# Fitting a nanobody to a helix and strand of a GYD domain protein

A protein surface that mixes exposed backbone, small side chains, hydrophobic patches and charges poses an awkward chemical problem. A binder must cover the nonpolar parts while replacing the hydrogen bonds that the polar parts give up with water. Here that surface was a helix and neighbouring strand of a GYD domain-containing protein from Rhodobacterales, and the binder was a nanobody. All structures and outcomes below are a model's predictions and have not been tested by experiment.

Target sequence: MTLQLLCSFTATDDGWQAAYDQSAETRAQAGLTQLQLWRAADEPGTVWALYGVNDRAKAQGWLDGAAQLSGGRVASASFLTTL

Starting nanobody: QVQLQESGGGLVQAGDSLRLSCAASGRTSSISTMGWFRQAPGKEREFVAASGSYTEYADSVKGRFTISRNNAKNTVYLQMNSLKPEDTAVYYCVAVLRDVNAYTGTQTVTEYWGQGTQVTVSS

The predicted pose of the binder on its target:
Amino acid sequence: MTLQLLCSFTATDDGWQAAYDQSAETRAQAGLTQLQLWRAADEPGTVWALYGVNDRAKAQGWLDGAAQLSGGRVASASFLTTL
Amino acid sequence: QVQLQESGGGLVQAGDSLRLSCAASGRTSSISTMGWFRQAPGKEREFVAASGSYTEYADSVKGRFTISRNNAKNTVYLQMNSLKPEDTAVYYCVAVLRDVNAYTGTQTVTEYWGQGTQVTVSS
Repeated sequence: MTLQLLCSFTATDDGWQAAYDQSAETRAQAGLTQLQLWRAADEPGTVWALYGVNDRAKAQGWLDGAAQLSGGRVASASFLTTL
Repeated sequence: QVQLQESGGGLVQAGDSLRLSCAASGRTSSISTMGWFRQAPGKEREFVAASGSYTEYADSVKGRFTISRNNAKNTVYLQMNSLKPEDTAVYYCVAVLRDVNAYTGTQTVTEYWGQGTQVTVSS
């Protein structure tokens, strides 16, 4: 089964996209591969992302690290397995 | 709830150093990350530095600013060296609390922000 991570972000600041894009290398080092990026249709300040997870411990380290503030301000995260 | 108390701001000259402190109180055992943002007049609030399981800096402050954390005191520090007029801003402390839903395993985040401390760097 392939492990995935579904995140939401507080993306109310105009600079959110730039901060997110600048953090791509940090996400890659955490073993995250971006599969989808969405803006919530009914909540314009919310972005959702789906990532493939190569290493759960590194992904959790990313969630526990500076990326919560530097990389787009994660608001929620759930690890998921493909059915 | 978490309360944040910032200190250490002030007026300095270019090239000087300044050390900011931010003490967290309340439900501090859930704090995963602490950090600093800043907002200069007429600009968007921008990330400066954060410390959690790893540490990151904005490119504009790398090599000049150092974030450190005393977990026993729930306090984060920002050592600012070689200050430039461009560093003039209100500096905000931020603490991030992570909660895990016992039924779903979903991790949710709440951010607490300080009131800010003014740093002014004259040329």

Numbering runs sequentially along each chain, without antibody conventions. The nanobody began with its framework and CDR1 around the target's Leu69, CDR2 along the helix, and CDR3 reaching the strand at Ala75 and Ala77. Each mutant was built on the incumbent, the best nanobody so far.

## 1. S30G/T33V/R98K

Predicted binding was improved, and this mutant became the incumbent. In CDR1, Thr33 had hydrogen-bonded to the target backbone at Asp64 and Gly65 and touched Leu69. Valine traded those bonds for nonpolar contact across Gly65, Gln68 and Leu69, a plausible fit beside an exposed leucine. In CDR3, Lys98 kept arginine's salt bridge to the target's Asp64 and its bond to the Leu63 backbone. Position 30 made no lasting contact either way. No single mutation could be credited from this comparison.

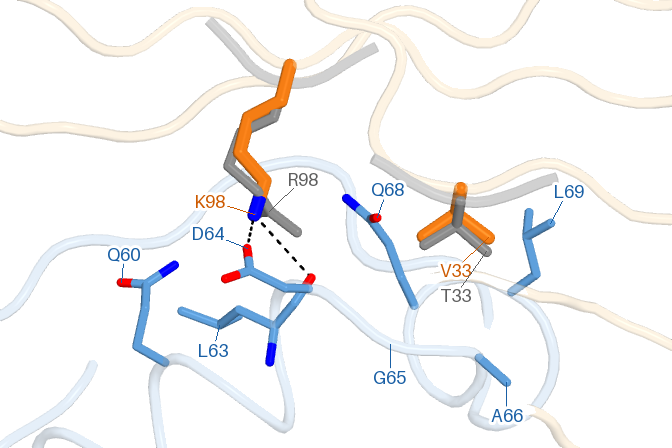
T33V and R98K near target Leu63, Asp64, Gly65, Gln68 and Leu69, with old side chains gray, new ones orange and target residues blue. Only one of the repeated predictions is pictured each time, with dashes for its possible hydrogen bonds; the text goes by what most predictions agree on, which may be fewer bonds.

## 2. Y103K/T106L

This CDR3 pair ranked higher and was carried forward. Neither tyrosine nor lysine at 103 engaged the target steadily, while Leu106 gave up threonine's hydrogen bond to the target's Ser78 and only grazed the strand. The contacts did not explain the gain.

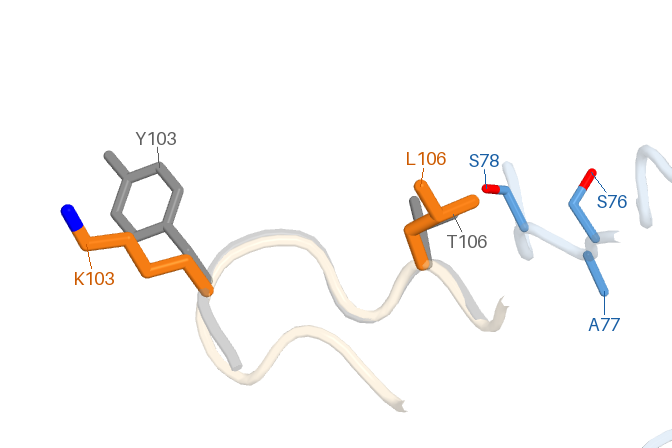
T106L and Y103K, with target Ser76, Ala77 and Ser78.

## 3. T108R

Predicted binding was essentially unchanged, so the incumbent stayed. Threonine and arginine alike only brushed the target's Ala75 and Ser76, suggesting that this CDR3 side chain had little to do at the interface.

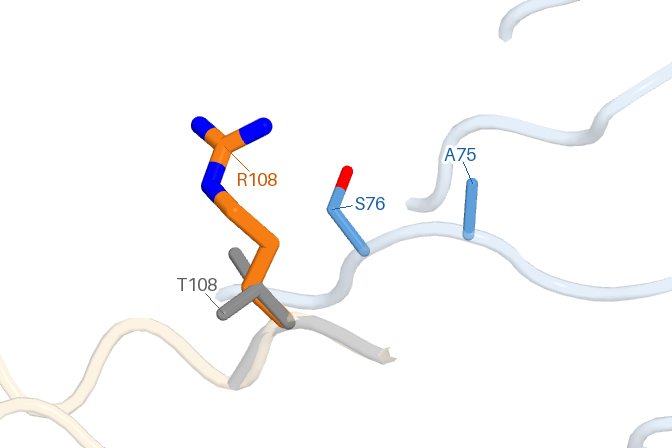
T108R beside target Ala75 and Ser76.

## 4. G35S/G52A

Together these were predicted to impair binding severely. Gly35 in CDR1 had lain just against the target's Leu69, and Gly52 in CDR2 against Asp64, Gly65 and Ala66. The mutant could not be placed reliably, so its contacts were unknown. Either glycine might have been providing clearance for the helix.

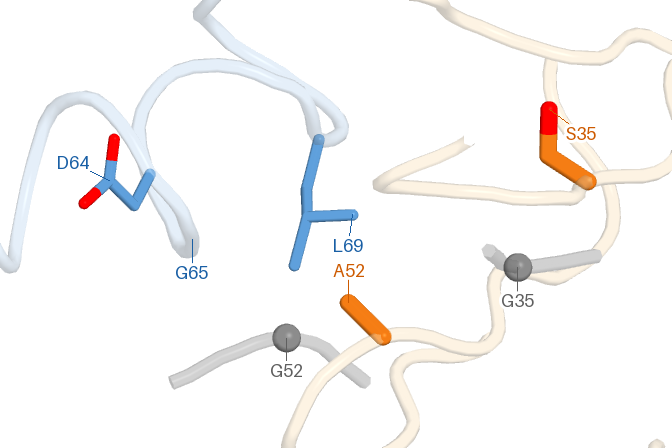
G52A and G35S, with target Asp64, Gly65 and Leu69.

## 5. S53T/V109S

The mutant ranked level with the incumbent and was not kept. In CDR2, Thr53 retained serine's hydrogen bonds to the target backbone at Gly61 and Asp64 but lost the one to Gly65. In CDR3, Ser109 preserved valine's main-chain pairing with the target's Ala75 and added a bond to Gln68. Either both changes were minor or they offset each other.

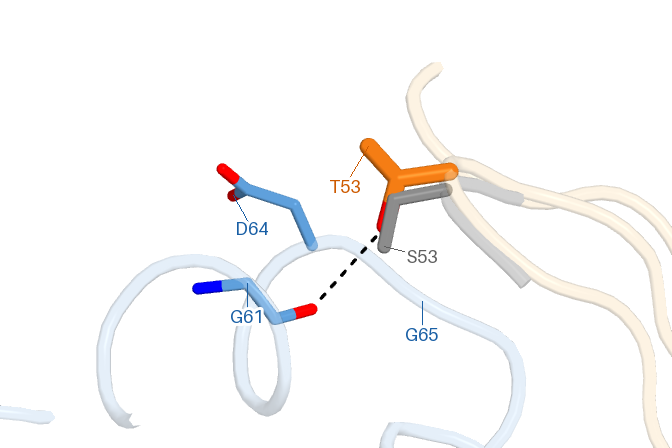
S53T beside target Gly61, Asp64 and Gly65.

## 6. S53D/Y54R/Q107M

Predicted binding was greatly reduced. Asp53 lost serine's hydrogen bonds and put a negative charge beside the target's Asp64. Tyr54 in CDR2 had covered the target's Thr26, Trp62 and Gly65 through Ala67, whereas arginine scarcely reached that patch. Met107 in CDR3 exchanged a hydrogen bond to the target's Gln60 for contact with Leu63 and Ala77. Charge repulsion and the missing ring were both plausible causes.

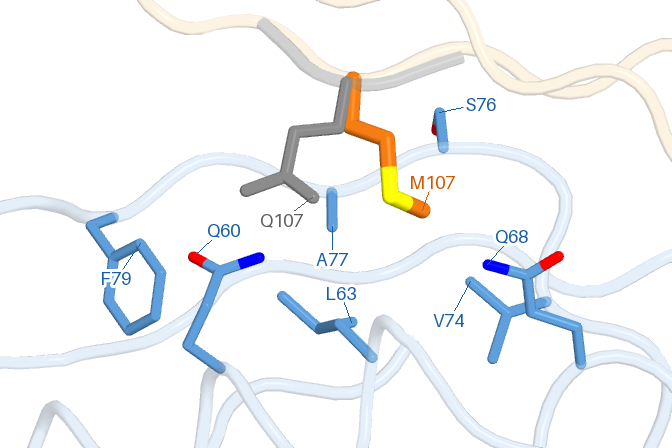
Q107M among target Gln60, Leu63, Ala77 and Phe79.

## 7. S53R/Y54L/E111P

This combination also ranked far lower. Arg53 replaced serine's backbone bonds with a salt bridge to the target's Asp64, but Leu54 held none of tyrosine's contacts. In CDR3, proline removed the salt bridge between Glu111 and the target's Arg73. One new ion pair apparently could not make up for these losses.

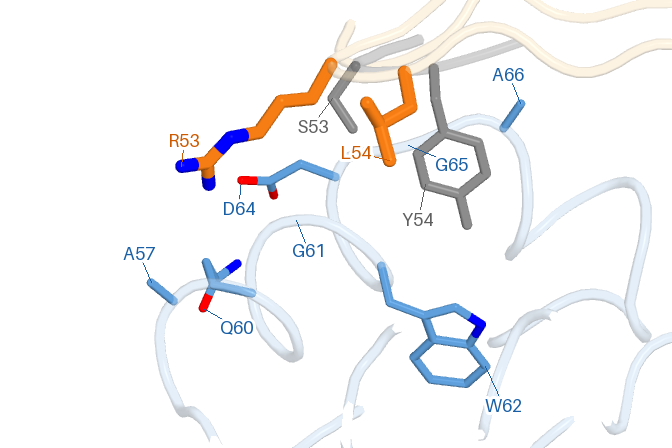
Y54L and S53R near target Gly61, Trp62, Asp64 and Ala66.

## 8. A50F/V109I/E111T

These mutations were expected to reduce affinity sharply. Phe50 in CDR2 extended alanine's contact with the target's Ala66 and Leu69 to Gly65 and Ser70, and Ile109 newly reached Gln68 and Val74. Thr111, however, lost the Arg73 salt bridge, and the nanobody's Val33 and Ser53 each lost a helix contact. The ring may have crowded the helix, the lost charge may have mattered, or both.

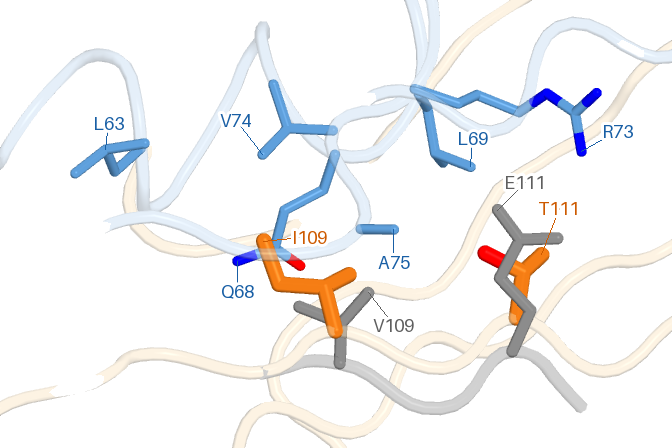
V109I and E111T, with target Gln68, Leu69, Arg73, Val74 and Ala75.

## 9. S53R

Alone, this mutation left predicted binding about the same and was not adopted. Arginine gained a salt bridge to the target's Asp64 and kept the main-chain bond there, but lost serine's bonds to Gly61 and Gly65. That seemingly even trade pointed to Y54L, E111P or both as the trouble in mutant 7.

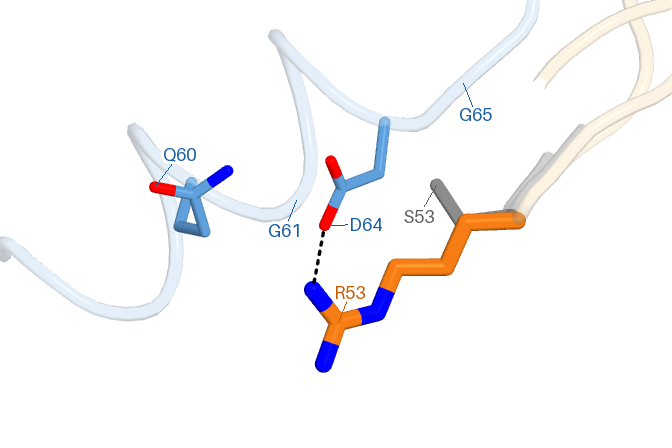
S53R beside target Gly61, Asp64 and Gly65.

## 10. Y54N/E111K

The pair was predicted to impair binding greatly. Asn54 replaced tyrosine's broad coverage with just a hydrogen bond to the target's Ala66 backbone. Lys111 touched the target's Leu69 and Arg73, but brought a positive charge where glutamate had supplied a complementary one. Again the ring and the salt bridge went together, so their costs could not be separated.

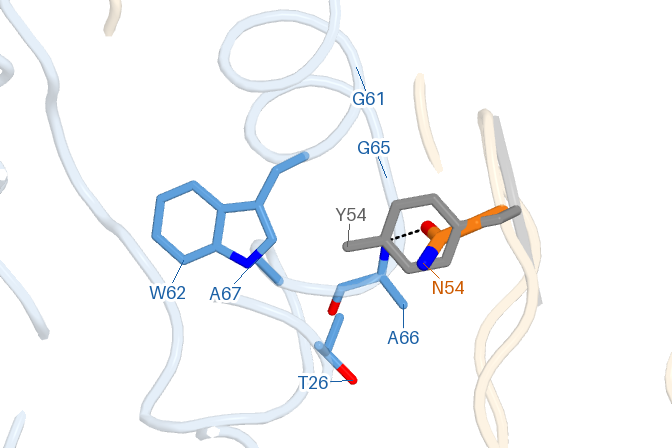
Y54N near target Thr26, Trp62, Ala66 and Ala67.

## 11. G35E

Predicted binding was reduced. Where glycine had lightly touched the target's Leu69, glutamate formed a salt bridge with Arg73, but the whole pose shifted. The nanobody's Val33 came away from Gly65 and Leu69, and its Ser32 lost a hydrogen bond to Gln68. The new ion pair seemed to cost the original seating on the helix.

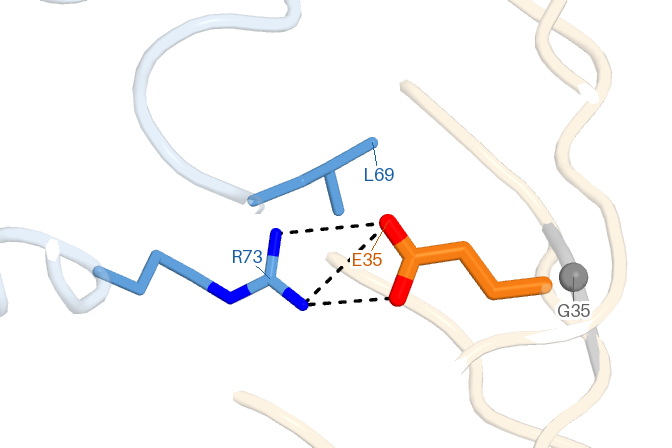
G35E with target Leu69 and Arg73, the old binder laid onto the new pose.

## 12. S53K/Y54F/T108S

This mutant ranked about the same, leaving the incumbent in place. Lys53 kept the main-chain bond to the target's Asp64 but not serine's other bonds, and Ser108 stayed peripheral. Phe54 retained the backbone bond to the target's Ala66 and touched Gly61, while losing most of tyrosine's contacts. An aromatic ring may have been enough here, although the contacts did not show why the losses were tolerated.

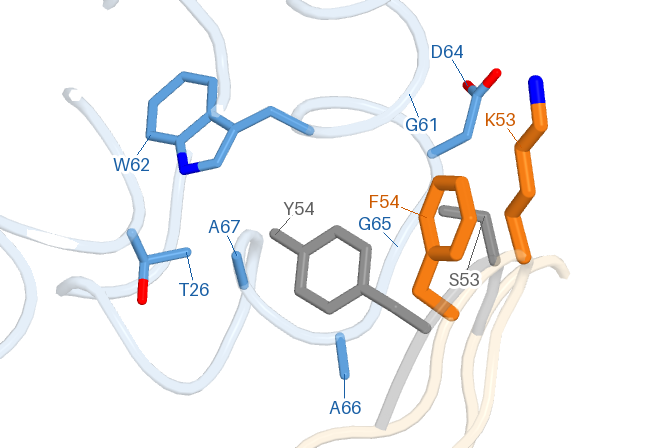
Y54F and S53K near target Gly61, Trp62, Asp64 and Ala66.

## 13. K98R

Restoring arginine was expected to reduce affinity. Both residues formed the salt bridge to the target's Asp64 and the bond to the Leu63 backbone, and arginine added contact with Leu63. Elsewhere, the nanobody's Ser32 lost its bond to Gln68. The contacts offered no clear cause, but the reversal suggested that lysine had contributed to the gain in mutant 1.

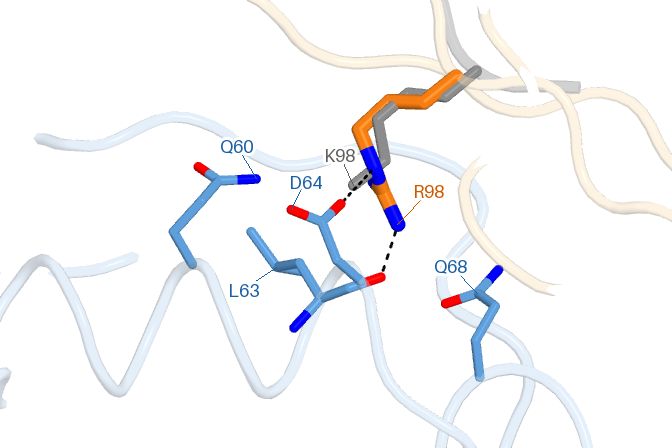
K98R beside target Leu63 and Asp64.

## 14. S53D/T108D

With these two aspartates the design ranked far lower, and no trustworthy pose emerged. Position 108 had been marginal, whereas Ser53 had sat against the target's Asp64. Since neutral and positive residues had been tolerated at 53, repulsion there was the likelier explanation, though Asp53 was never tested alone.

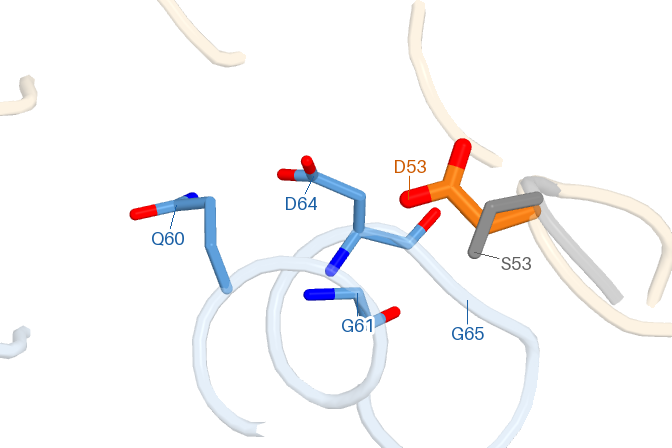
S53D near target Gly61, Asp64 and Gly65, with the variant laid onto the earlier design's pose.

## 15. V109F

Predicted binding was improved, making this the new incumbent. Valine's contact had been confined to the target's Ala75. Phenylalanine kept the main-chain bond there and reached Leu63, Gln68 and Val74, spanning helix and strand. Covering this largely nonpolar patch probably outweighed small losses elsewhere, including the bond from the nanobody's Ser32 to Gln68.

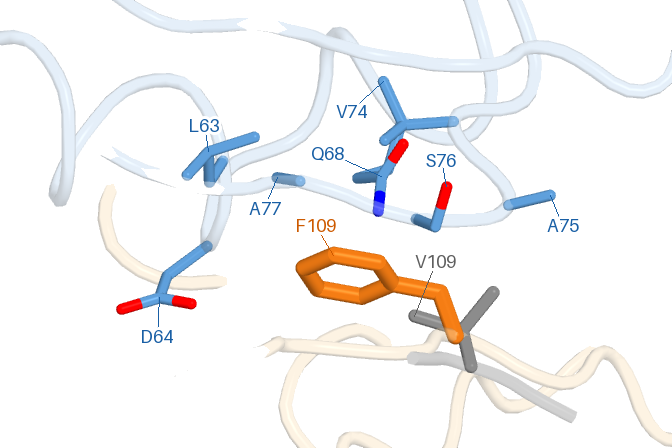
V109F among target Leu63, Gln68, Val74 and Ala75.

## 16. Y54G/F109K

Removing both rings was predicted to impair binding. Gly54 kept only a glancing contact with the target's Ala66. Lys109 still paired with Ala75 and bonded to the Leu63 backbone, but lost phenylalanine's contacts with Leu63, Gln68 and Val74. Reduced nonpolar coverage at either position could have accounted for the decline.

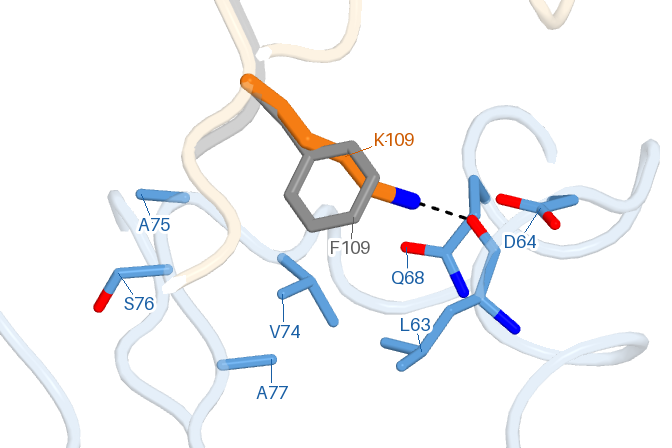
F109K near target Leu63, Gln68, Val74 and Ala75.

## 17. G35S

On its own, this small substitution greatly reduced predicted binding. Serine made no stable contact, and the nanobody's Val33 and Phe37 both lost the target's Leu69. Glycine probably left room for that leucine to settle in, room that either serine or glutamate would disturb. Glutamate may have recovered something through its salt bridge. G35S alone could therefore have explained mutant 4.

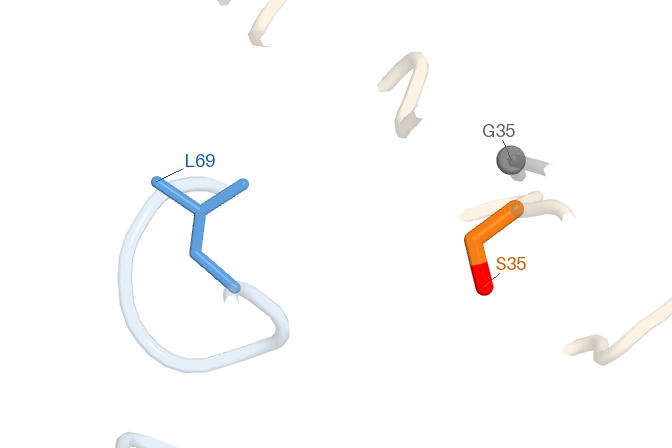
G35S beside target Leu69.

## 18. G52H/T108F

The mutant ranked lower and was set aside. Both residues improved on their predecessors' faint contacts, His52 meeting the target's Gly65 and Phe108 its Ser76. However, the nanobody's Ser53 lost its hydrogen bonds to Gly61 and Asp64, suggesting that histidine had pushed CDR2 away from the helix.

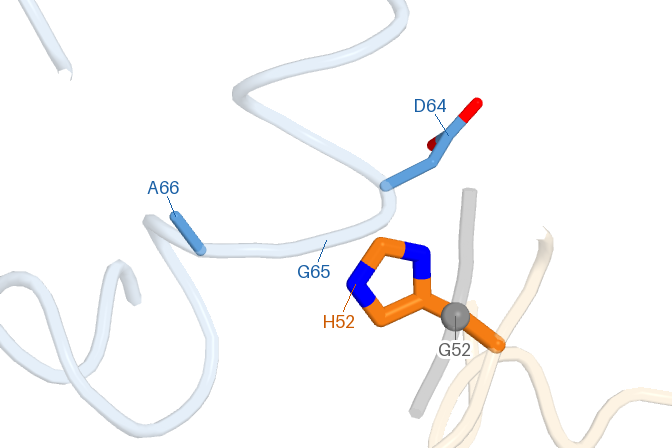
G52H beside target Asp64, Gly65 and Ala66.

## What this target asks of a binder

The best design was mutant 15, carrying S30G/T33V/R98K/Y103K/T106L/V109F. It ranked far higher than the starting nanobody, with a confidently predicted interface.

Final nanobody: QVQLQESGGGLVQAGDSLRLSCAASGRTSGISVMGWFRQAPGKEREFVAASGSYTEYADSVKGRFTISRNNAKNTVYLQMNSLKPEDTAVYYCVAVLKDVNAKTGLQTFTEYWGQGTQVTVSS

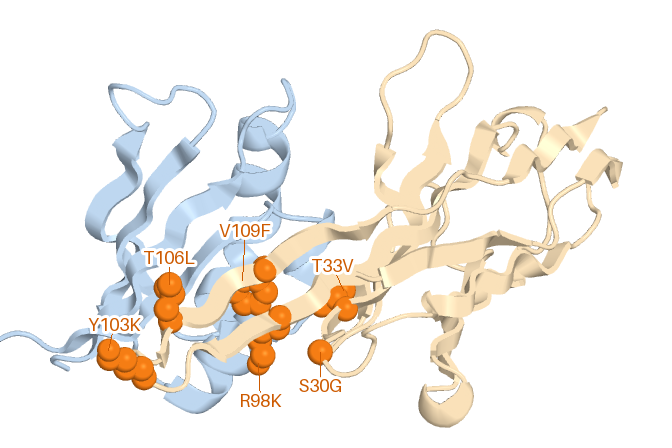
The whole final complex, with the target pale blue, the binder pale orange and side chains that differ from the start as orange spheres.

The predictions favored a nonpolar cradle for the target's Leu69, formed by the nanobody's Val33, Phe37, Phe47, Ala50, Val94 and Val96, with Gly35 leaving room. They also favored phenylalanine at 109, against the target's Leu63, Gln68 and Val74. An aromatic residue at 54 and glycine at 52 appeared to suit the helix, though neither was varied alone.

Around this core, the favored charges were Lys98, in preference to arginine, for the target's Asp64 and, less certainly, Glu111 for Arg73. The main chain at nanobody positions 107 and 109 paired with the target strand, and Ser53 bonded to the helix backbone. Position 53 also tolerated threonine or a positive residue, and 108 seemed permissive.

The models argued against any side chain at 35 and, from combined mutants only, against an acid at 53, bulk at 50 or 52, and losing the ring at 54 or the acid at 111. Extra contacts were generally a poor bargain when they disturbed the fit around the helix.